An asparagine in a helix near the start of the chain, offering both a hydrogen-bond donor and an acceptor, marks this site on autophagy-related protein 27 (ATG27) from Vanderwaltozyma polyspora.

Target sequence: LKCANNRVLRKYHIDKHSAKKSVARDTPPSKTTEKWYVNPCEEHPADDIYDGCDKSDDICGIVMVDLPVFNKDPFVIKRIEATDMASFTATEESNALVLRYTGISWGQNMVAANIRYFCDKNSNEDEITSSIWANNDISIIIKGPSGCKK

Starting antibody Fv: VH: QVQLVQSGAEVKKPGSSVKVSCKASGYTFTDYWMNWVRQAPGQGLEWIGIIYPGDSDTRYNAKFQGRVTITVDKSTTTAYMELSSLRSEDTAVYFCARLTFEGWTEAFDIWGQGTTVTVSS VL: DIQMTQSPSSLSASVGDRVTITCKASQSIRSYLNWYQQKPGKAPKFLIYKASSLQSGVPDRFSGSGSGTDFTLTISSLQPEDFATYFCQQYYSYPYTFGQGTKLEIK

In silico complex, binder last:
């Protein structure tokens, strides 16, 4: 009941949805694919989550590199998983619900994740509209019903 | 000091109602969920329902839906539980309990002393 | 509803004994499990959250373990004040549900 009883999260429809997205980036001679899965309330896991993600993950990120010139299959270079081992806070900014995870391990680095939810009352599902790295921090923007107050 | 102090014991006849109070002190009443839990003689614990005093958002165990009403009075920092259409199996000690919630933690950290409700003819 | 089943229903032990109480959930509750201690005529006292984390002020002879469906409360060296009934409780989903309790009697 992590979301149902949280002072901030309880005000939002965040417990009804998960979101996933695959984002491709052209980085010649390679191609980089980022696959994101976000399910902070654990009540609606996607049936077909990405290989290497667990449905108990609040956040799962997989970064793959494709080198077709070398006739190699794509391979994973980064795997980020935020679970109940990470620190978690929820706050409100002007027009957004913000979830912050810290203490996510990746190799010897510590990763932080910021998930920003914006309300879209015209949508029945959450959509990841942005994923941006800044050093070791990942910022993810989600637009959909989860960002809407009850 | 954080504490929950409940109203005194009640003896009721079948078919009547009981309203138990729970006075909170020593913390910000509107910041924590308040729960009601009962325990029949020699039995385990049974969750009745929960209320958020800040906005009266209320959830009930389906077993009690339709017979129980949980309310709060913010001006007196008091929670109430009213159970109607009493039966002999409703004989129990009724507890209020504060729910602490931080990050991943969710637990009944502070309990009232309990209110014994006896239902007999 | 998620059913919580405790074993044993009661046990007797001597001061200094190691005591183990188990709790089984009817479906996975991950690690969303609490333990409470209740002495006769008193309200329950919160001991352990998230299966294995001790609440402040709880003696370190108490420990919890498990995840998924199978959980254990252990008292490593039983003291006279540990005579009580112990309950597990899941907070994975509504309604909150408790185990039926394990009564610990000290010889």
């Amino acid at each position: 009941l992590k979301c149902a009883n949280n002072r901030v999260l309880r005000k939002y429809h965040i417990d009804k949805h998960s979101a996933k997205k695959s984002v491709a980036r052209d980085t010649p001679p390679s191609k980089t694919t980022e696959k994101w899965y976000v399910n902070p309330c654990e009540e609606h896991p996607a049936d077909d989550i990405y290989d290497g993600c667990d449905k108990s993950d609040d956040i799962c990120g997989i970064v793959m590199v494709d080198l077709p010139v070398f006739n190699k299959d794509p391979f994973v270079i980064k795997r980020i998983e935020a679970t109940d081992m990470a620190s978690f806070t929820a706050t409100e900014e002007s027009n957004a619900l913000v979830l912050r995870y810290t203490g996510i391990s990746w190799g010897q680095n510590m990763v932080a994740a910021n998930i920003r939810y914006f309300c879209d009352k015209n949508s029945n599902e959450d959509e990841i509209t942005s994923s941006i790295w800044a050093n070791n921090d990942i910022s993810i923007i989600i637009k959909g019903p989860s960002g809407c107050k009850k | 000091q954080v504490q929950l102090v409940q109203s005194g014991a009640e003896v009721k006849k079948p078919g009547s109602s009981v309203k138990v109070s729970c006075k909170a002190s020593g913390y910000t009443f509107t910041d924590y969920w308040m729960n009601w839990v009962r325990q029949a003689p020699g039995q385990g614990l049974e969750w009745i329902g929960i209320i958020y005093p800040g906005d009266s958002d209320t959830r009930y165990n389906a077993k009690f839906q339709g017979r129980v009403t949980i309310t709060v009075d913010k001006s007196t920092t008091t929670a109430y539980m009213e159970l109607s259409s009493l039966r002999s199996e409703d004989t129990a000690v009724y507890f209020c309990a504060r729910l602490t919630f931080e990050g991943w933690t969710e637990a009944f950290d502070i309990w009232g002393q309990g209110t014994t409700v006896t239902v007999s003819s | 509803d998620i059913q919580m089943t405790q074993s044993p229903s009661s046990l007797s032990a001597s001061v200094g004994d190691r005591v183990t109480i188990t709790c089984k959930a009817s479906q996975s509750i991950r690690s969303y499990l609490n333990w409470y201690q209740q002495k006769p005529g008193k309200a329950p006292k919160f001991l352990i959250y998230k299966a294995s984390s001790l609440q402040s002020g709880v003696p370190d002879r108490f420990s919890g373990s498990g995840s998924g469906t199978d959980f254990t409360l252990t008292i490593s060296s039983l003291q006279p004040e540990d005579f009580a009934t112990y309950f597990c409780q899941q907070y994975y989903s509504y309604p909150y549900t408790f185990g039926q309790g394990t009564k610990l009697e000290i010889k």

All structures and binding effects here are computed from modelled interfaces, not measured. Binder residues carry H: or L: for the heavy or light chain, and target residues have no prefix. Numbering is sequential along each chain.

## Design 1: Heavy positions 52, 100 and 102

Introducing H:Y52W, H:T100E and H:E102S leaves predicted affinity as poor as at the start. Neither the starting Fv nor this variant docks convincingly, so there are no contacts to interpret. The start remains the working design.

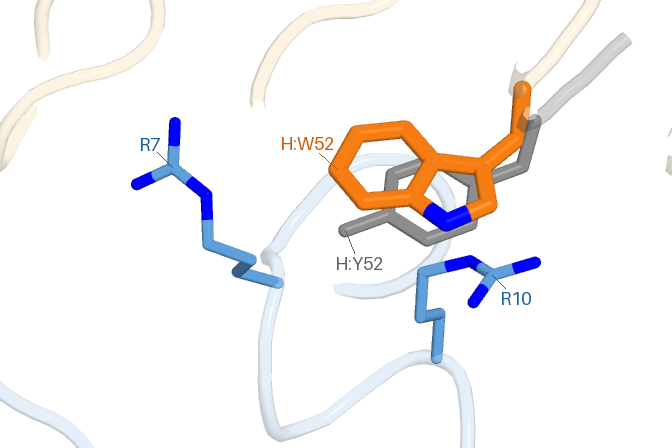
H:Y52W is shown with target R7 and R10, the old side chain in gray, the new in orange and the target's residues in blue. Each close-up shows one of several predicted models, with close polar atoms joined by dashes; a bond that most other predictions lack is treated as absent in the text.

## Design 2: Smaller CDR-H3 side chains

Following H:W104H and H:E106S, predicted affinity stays equally poor. Shrinking these two side chains yields no settled binding mode, and neither replacement is kept.

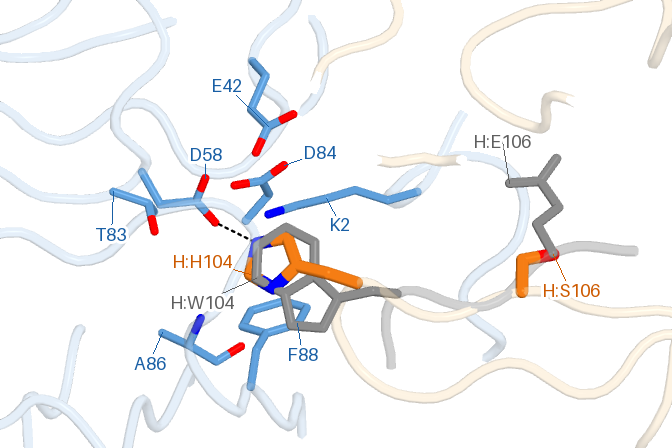
H:W104H and H:E106S appear with target K2, D58, T83, D84 and F88.

## Design 3: CDR-H3 aromatics and charge

The combination of H:T100E, H:F101W and H:W104F seems to do nothing for modelled binding. The Fv still has no reliable placement, so the starting sequence stands.

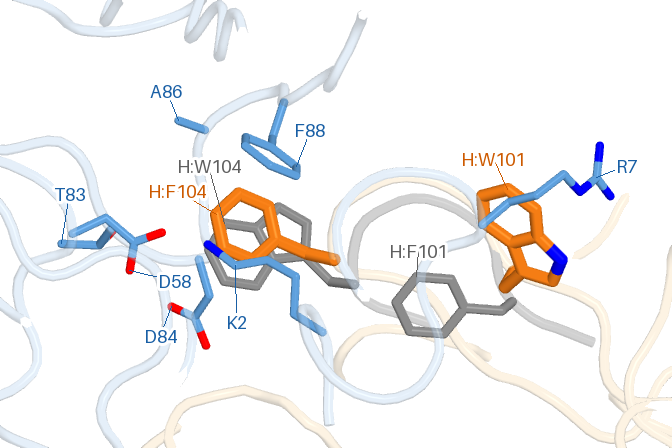
H:W104F and H:F101W appear with target K2, R7, D58, D84 and F88.

## Design 4: Heavy positions 52 and 100

Introducing only H:Y52W and H:T100E greatly raises predicted affinity, and this becomes the working design. The Fv now docks, with H:W52 in CDR-H2 lying against R7 and R10, plausibly because a broad indole suits arginine side chains. H:E100 makes no lasting target contact, but neither replacement can be credited alone. Design 1 differs only by H:E102S, so that serine evidently cancels the gain.

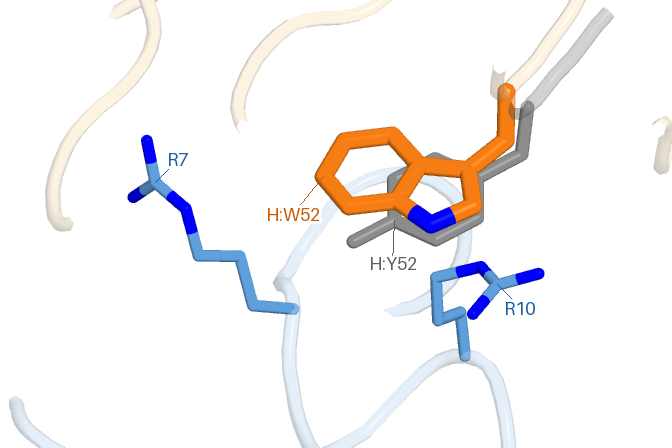
H:Y52W is shown with target R7 and R10.

## Design 5: CDR-H2 and CDR-L2

After H:W52Y, H:G54D and L:S53Y, predicted affinity is roughly maintained, and the working design stays. The tyrosine at H:52 reaches R10 but not R7, and the other new residues do not engage the target. The H:D31 backbone loses its hydrogen bond to R7, and H:F101 leaves N5 and N6. In this combination, at least, the tryptophan appears dispensable.

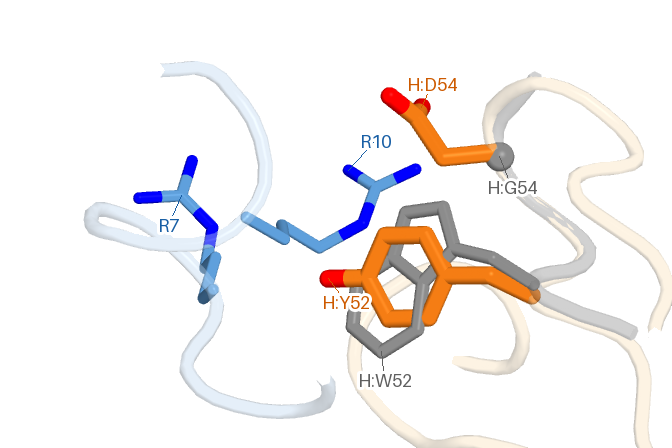
H:W52Y and H:G54D appear with target R7 and R10.

## Design 6: Acid to amide

The H:E102Q replacement seems to hurt modelled binding badly and is dropped. Neither side chain holds a target contact, yet L:Y32 loses its hydrogen bond to D84. Since both serine and the similarly sized glutamine fall far short of glutamate, the negative charge probably matters, perhaps by organizing CDR-H3 or attracting the site's basic residues from a distance.

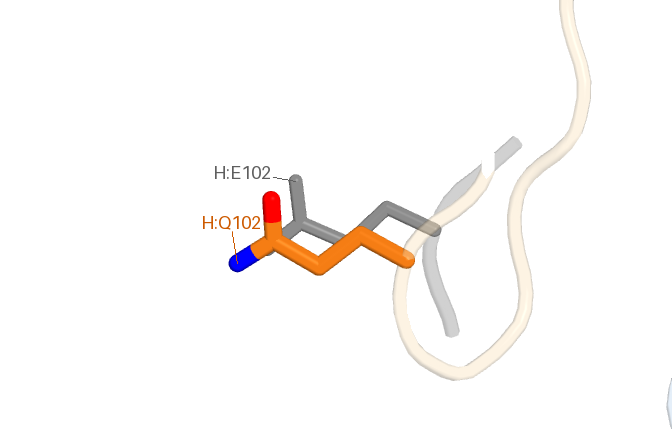
H:E102Q is shown with no target residue near enough to draw.

## Design 7: Basic residues in CDR-L1

Introducing L:R30K and L:S31R probably lowers predicted affinity, so neither is kept. L:R30 forms salt bridges with E42 and D84, whereas lysine retains only the one to E42. L:R31 adds packing against D84 and M85, but the L:Y32 hydrogen bond to D84 disappears. Packing may be a poor substitute for polar bonds to this aspartate.

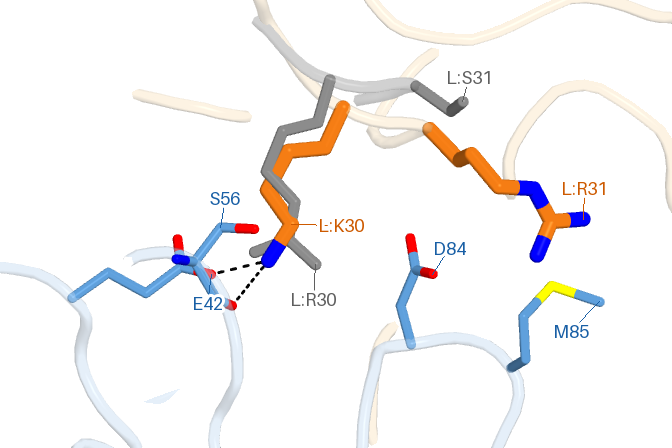
L:R30K and L:S31R appear with target E42, S56, D84 and M85.

## Design 8: Replacements across three loops

With H:I50Q, H:I110Y, L:S53T and L:Q55E, predicted affinity increases, and all four enter the working design. H:Q50 only grazes N5, as the isoleucine does, and the other three have no consistent target partner. H:L99 newly rests against N5, suggesting a closer fit around the asparagine, though no single replacement can claim it.

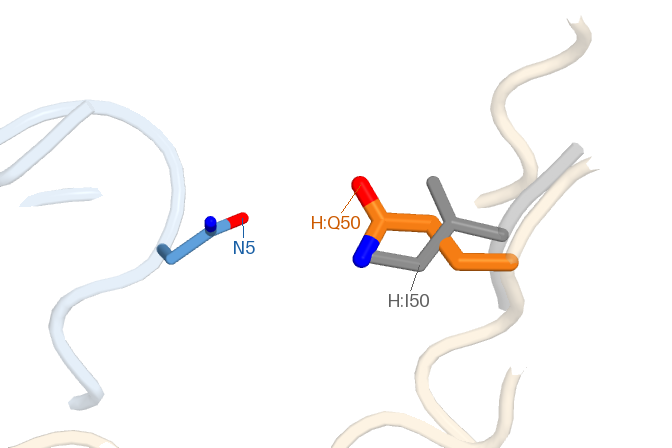
H:I50Q is shown with target N5.

## Design 9: Isoleucines in CDR-H3

The H:F101I and H:Y110I pair seems to make little difference to modelled binding and is not adopted. H:F101 spans N5, N6 and R7, while isoleucine meets only N5. H:L99 also slips off N5, and H:110 remains uninvolved. The ring's wider reach apparently adds little.

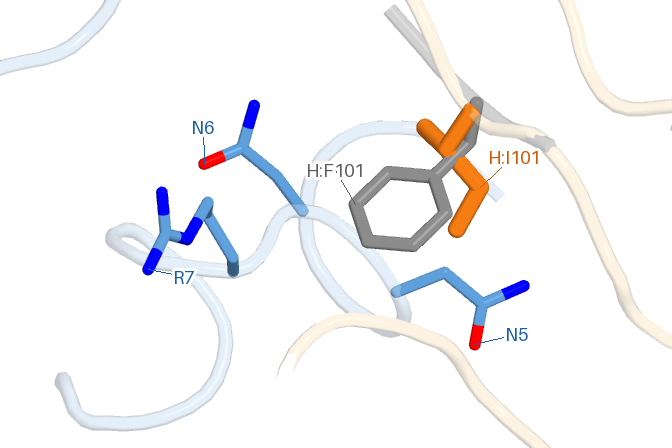
H:F101I appears with target N5, N6 and R7.

## Design 10: Both ends of CDR-H3

Introducing H:L99M and H:Y110I lowers expected affinity, leaving the working design in place. Methionine sits against N5 just as leucine does, and H:110 still has no partner, so the contacts do not explain the loss. Because design 9 tolerates H:Y110I, the more flexible methionine is the likelier cause.

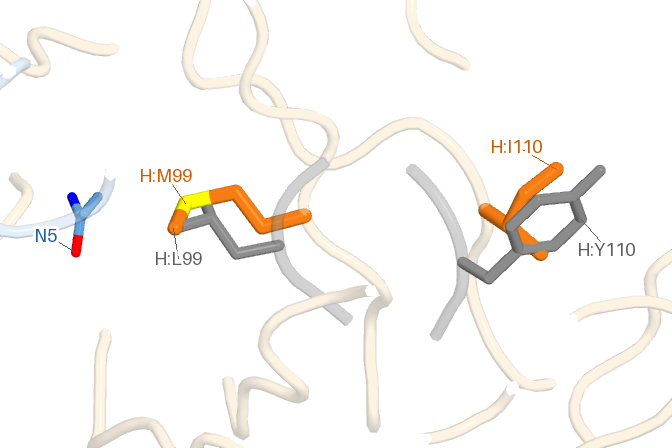
H:L99M and H:Y110I appear with target N5.

## Design 11: Bulk at heavy position 107

Predicted affinity following H:A107Y is about level with the working design, which keeps its alanine. Neither residue engages the target steadily, so the ring seems to be accommodated without contributing.

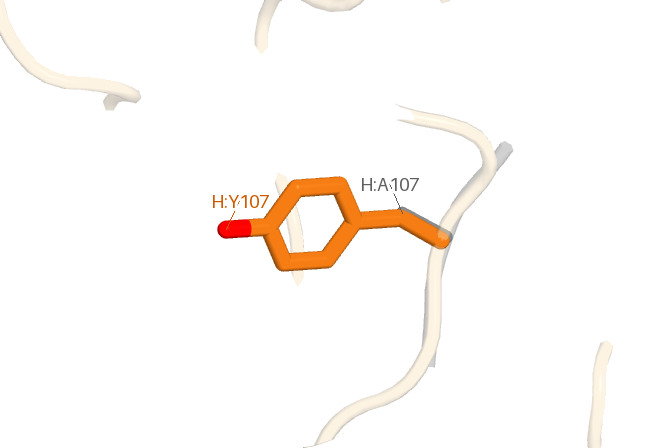
H:A107Y is shown with no target residue in drawing range.

## Design 12: CDR-H3 and light position 55

Together, H:F101V, H:Y110I and L:E55Q seem to do little to computed binding, and the set is not adopted. Valine keeps N5 but gives up N6 and R7, while the other two positions lack stable contacts. H:R59 gains a hydrogen bond to N5, and H:W104 trades D58, T83 and its bond to the A86 backbone for C3 and L9. These gains and losses may cancel.

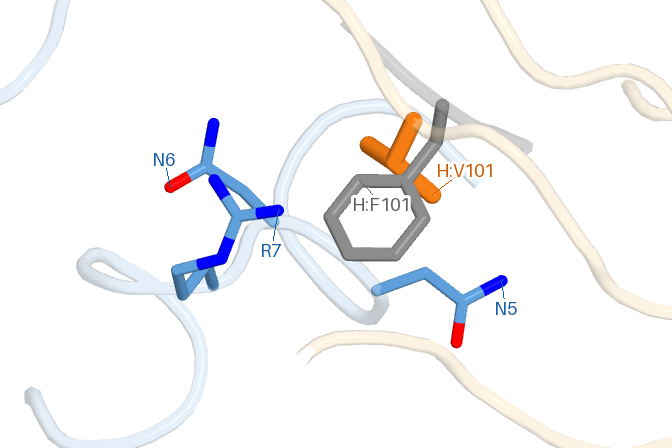
H:F101V appears with target N5, N6 and R7.

## Design 13: Heavy positions 101 and 110

Introducing H:F101V and H:Y110I with L:E55 retained slightly raises predicted affinity, giving a new working design. Valine again touches only N5, and H:Q50 now hydrogen-bonds to that asparagine as H:L99 withdraws. Design 9 differs only by isoleucine at H:101, so the smaller valine may leave room for this bond. Comparison with design 12 mildly favors L:E55 over glutamine, presumably through an indirect effect.

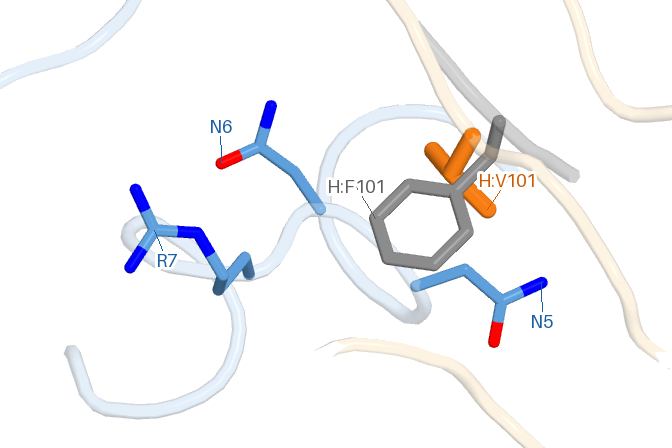
H:F101V is shown with target N5, N6 and R7.

## Design 14: Larger CDR-H3 side chains

After H:V101I, H:A107Y and H:I110Y, predicted affinity decreases, and the replacements are discarded. Isoleucine still meets N5, and neither tyrosine finds a partner. The H:Q50 bond to N5 is lost and H:W104 leaves K2. Those losses may outweigh a new H:W33 hydrogen bond to N5, packing of H:W104 against target L1 and H:E106 against K2, and the separation of H:R59 from like-charged R10.

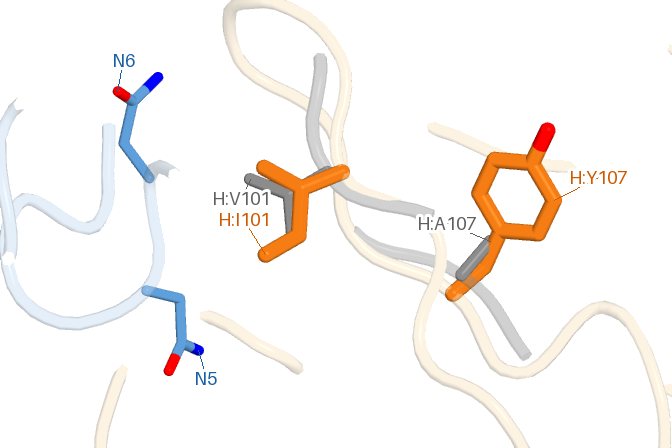
H:V101I and H:A107Y appear with target N5 and N6.

## The resulting interface

Design 13 is the best overall, with far better predicted binding than the start and a moderately confident interface. It carries H:I50Q, H:Y52W, H:T100E, H:F101V, L:S53T and L:Q55E.

Final sequence: VH: QVQLVQSGAEVKKPGSSVKVSCKASGYTFTDYWMNWVRQAPGQGLEWIGQIWPGDSDTRYNAKFQGRVTITVDKSTTTAYMELSSLRSEDTAVYFCARLEVEGWTEAFDIWGQGTTVTVSS VL: DIQMTQSPSSLSASVGDRVTITCKASQSIRSYLNWYQQKPGKAPKFLIYKASTLESGVPDRFSGSGSGTDFTLTISSLQPEDFATYFCQQYYSYPYTFGQGTKLEIK

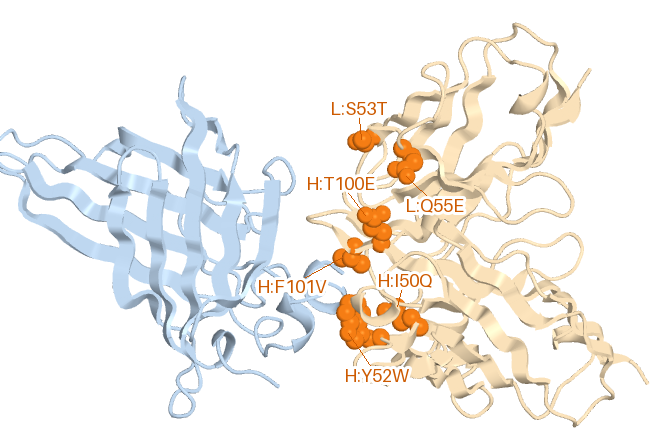
The whole final complex shows the target in pale blue, the binder in pale orange and side chains that differ from the start as orange spheres.

The predictions favor surrounding N5 with hydrogen-bond partners: H:Q50, H:E106, L:Y94 and L:Y96, with H:W33 bonding to its backbone. A small hydrophobic residue suffices at H:101. R10 takes an aromatic at H:52 and salt bridges from H:D55 and H:D57, while D84 is held by basic L:R30 and hydrogen bonds from L:Y32 and, through its backbone, L:K50. The large H:W104 ring lies among K2, D58, T83, D84, F88 and target Y101, though no substitute is tested in a design that docks.

Away from direct contact, the predictions strongly favor glutamate at H:102, and every docked design also has H:E100. They argue against neutralizing H:102 and, more tentatively, against weakening the polar bonds to D84, placing methionine at H:99, or enlarging H:101, H:107 and H:110 together.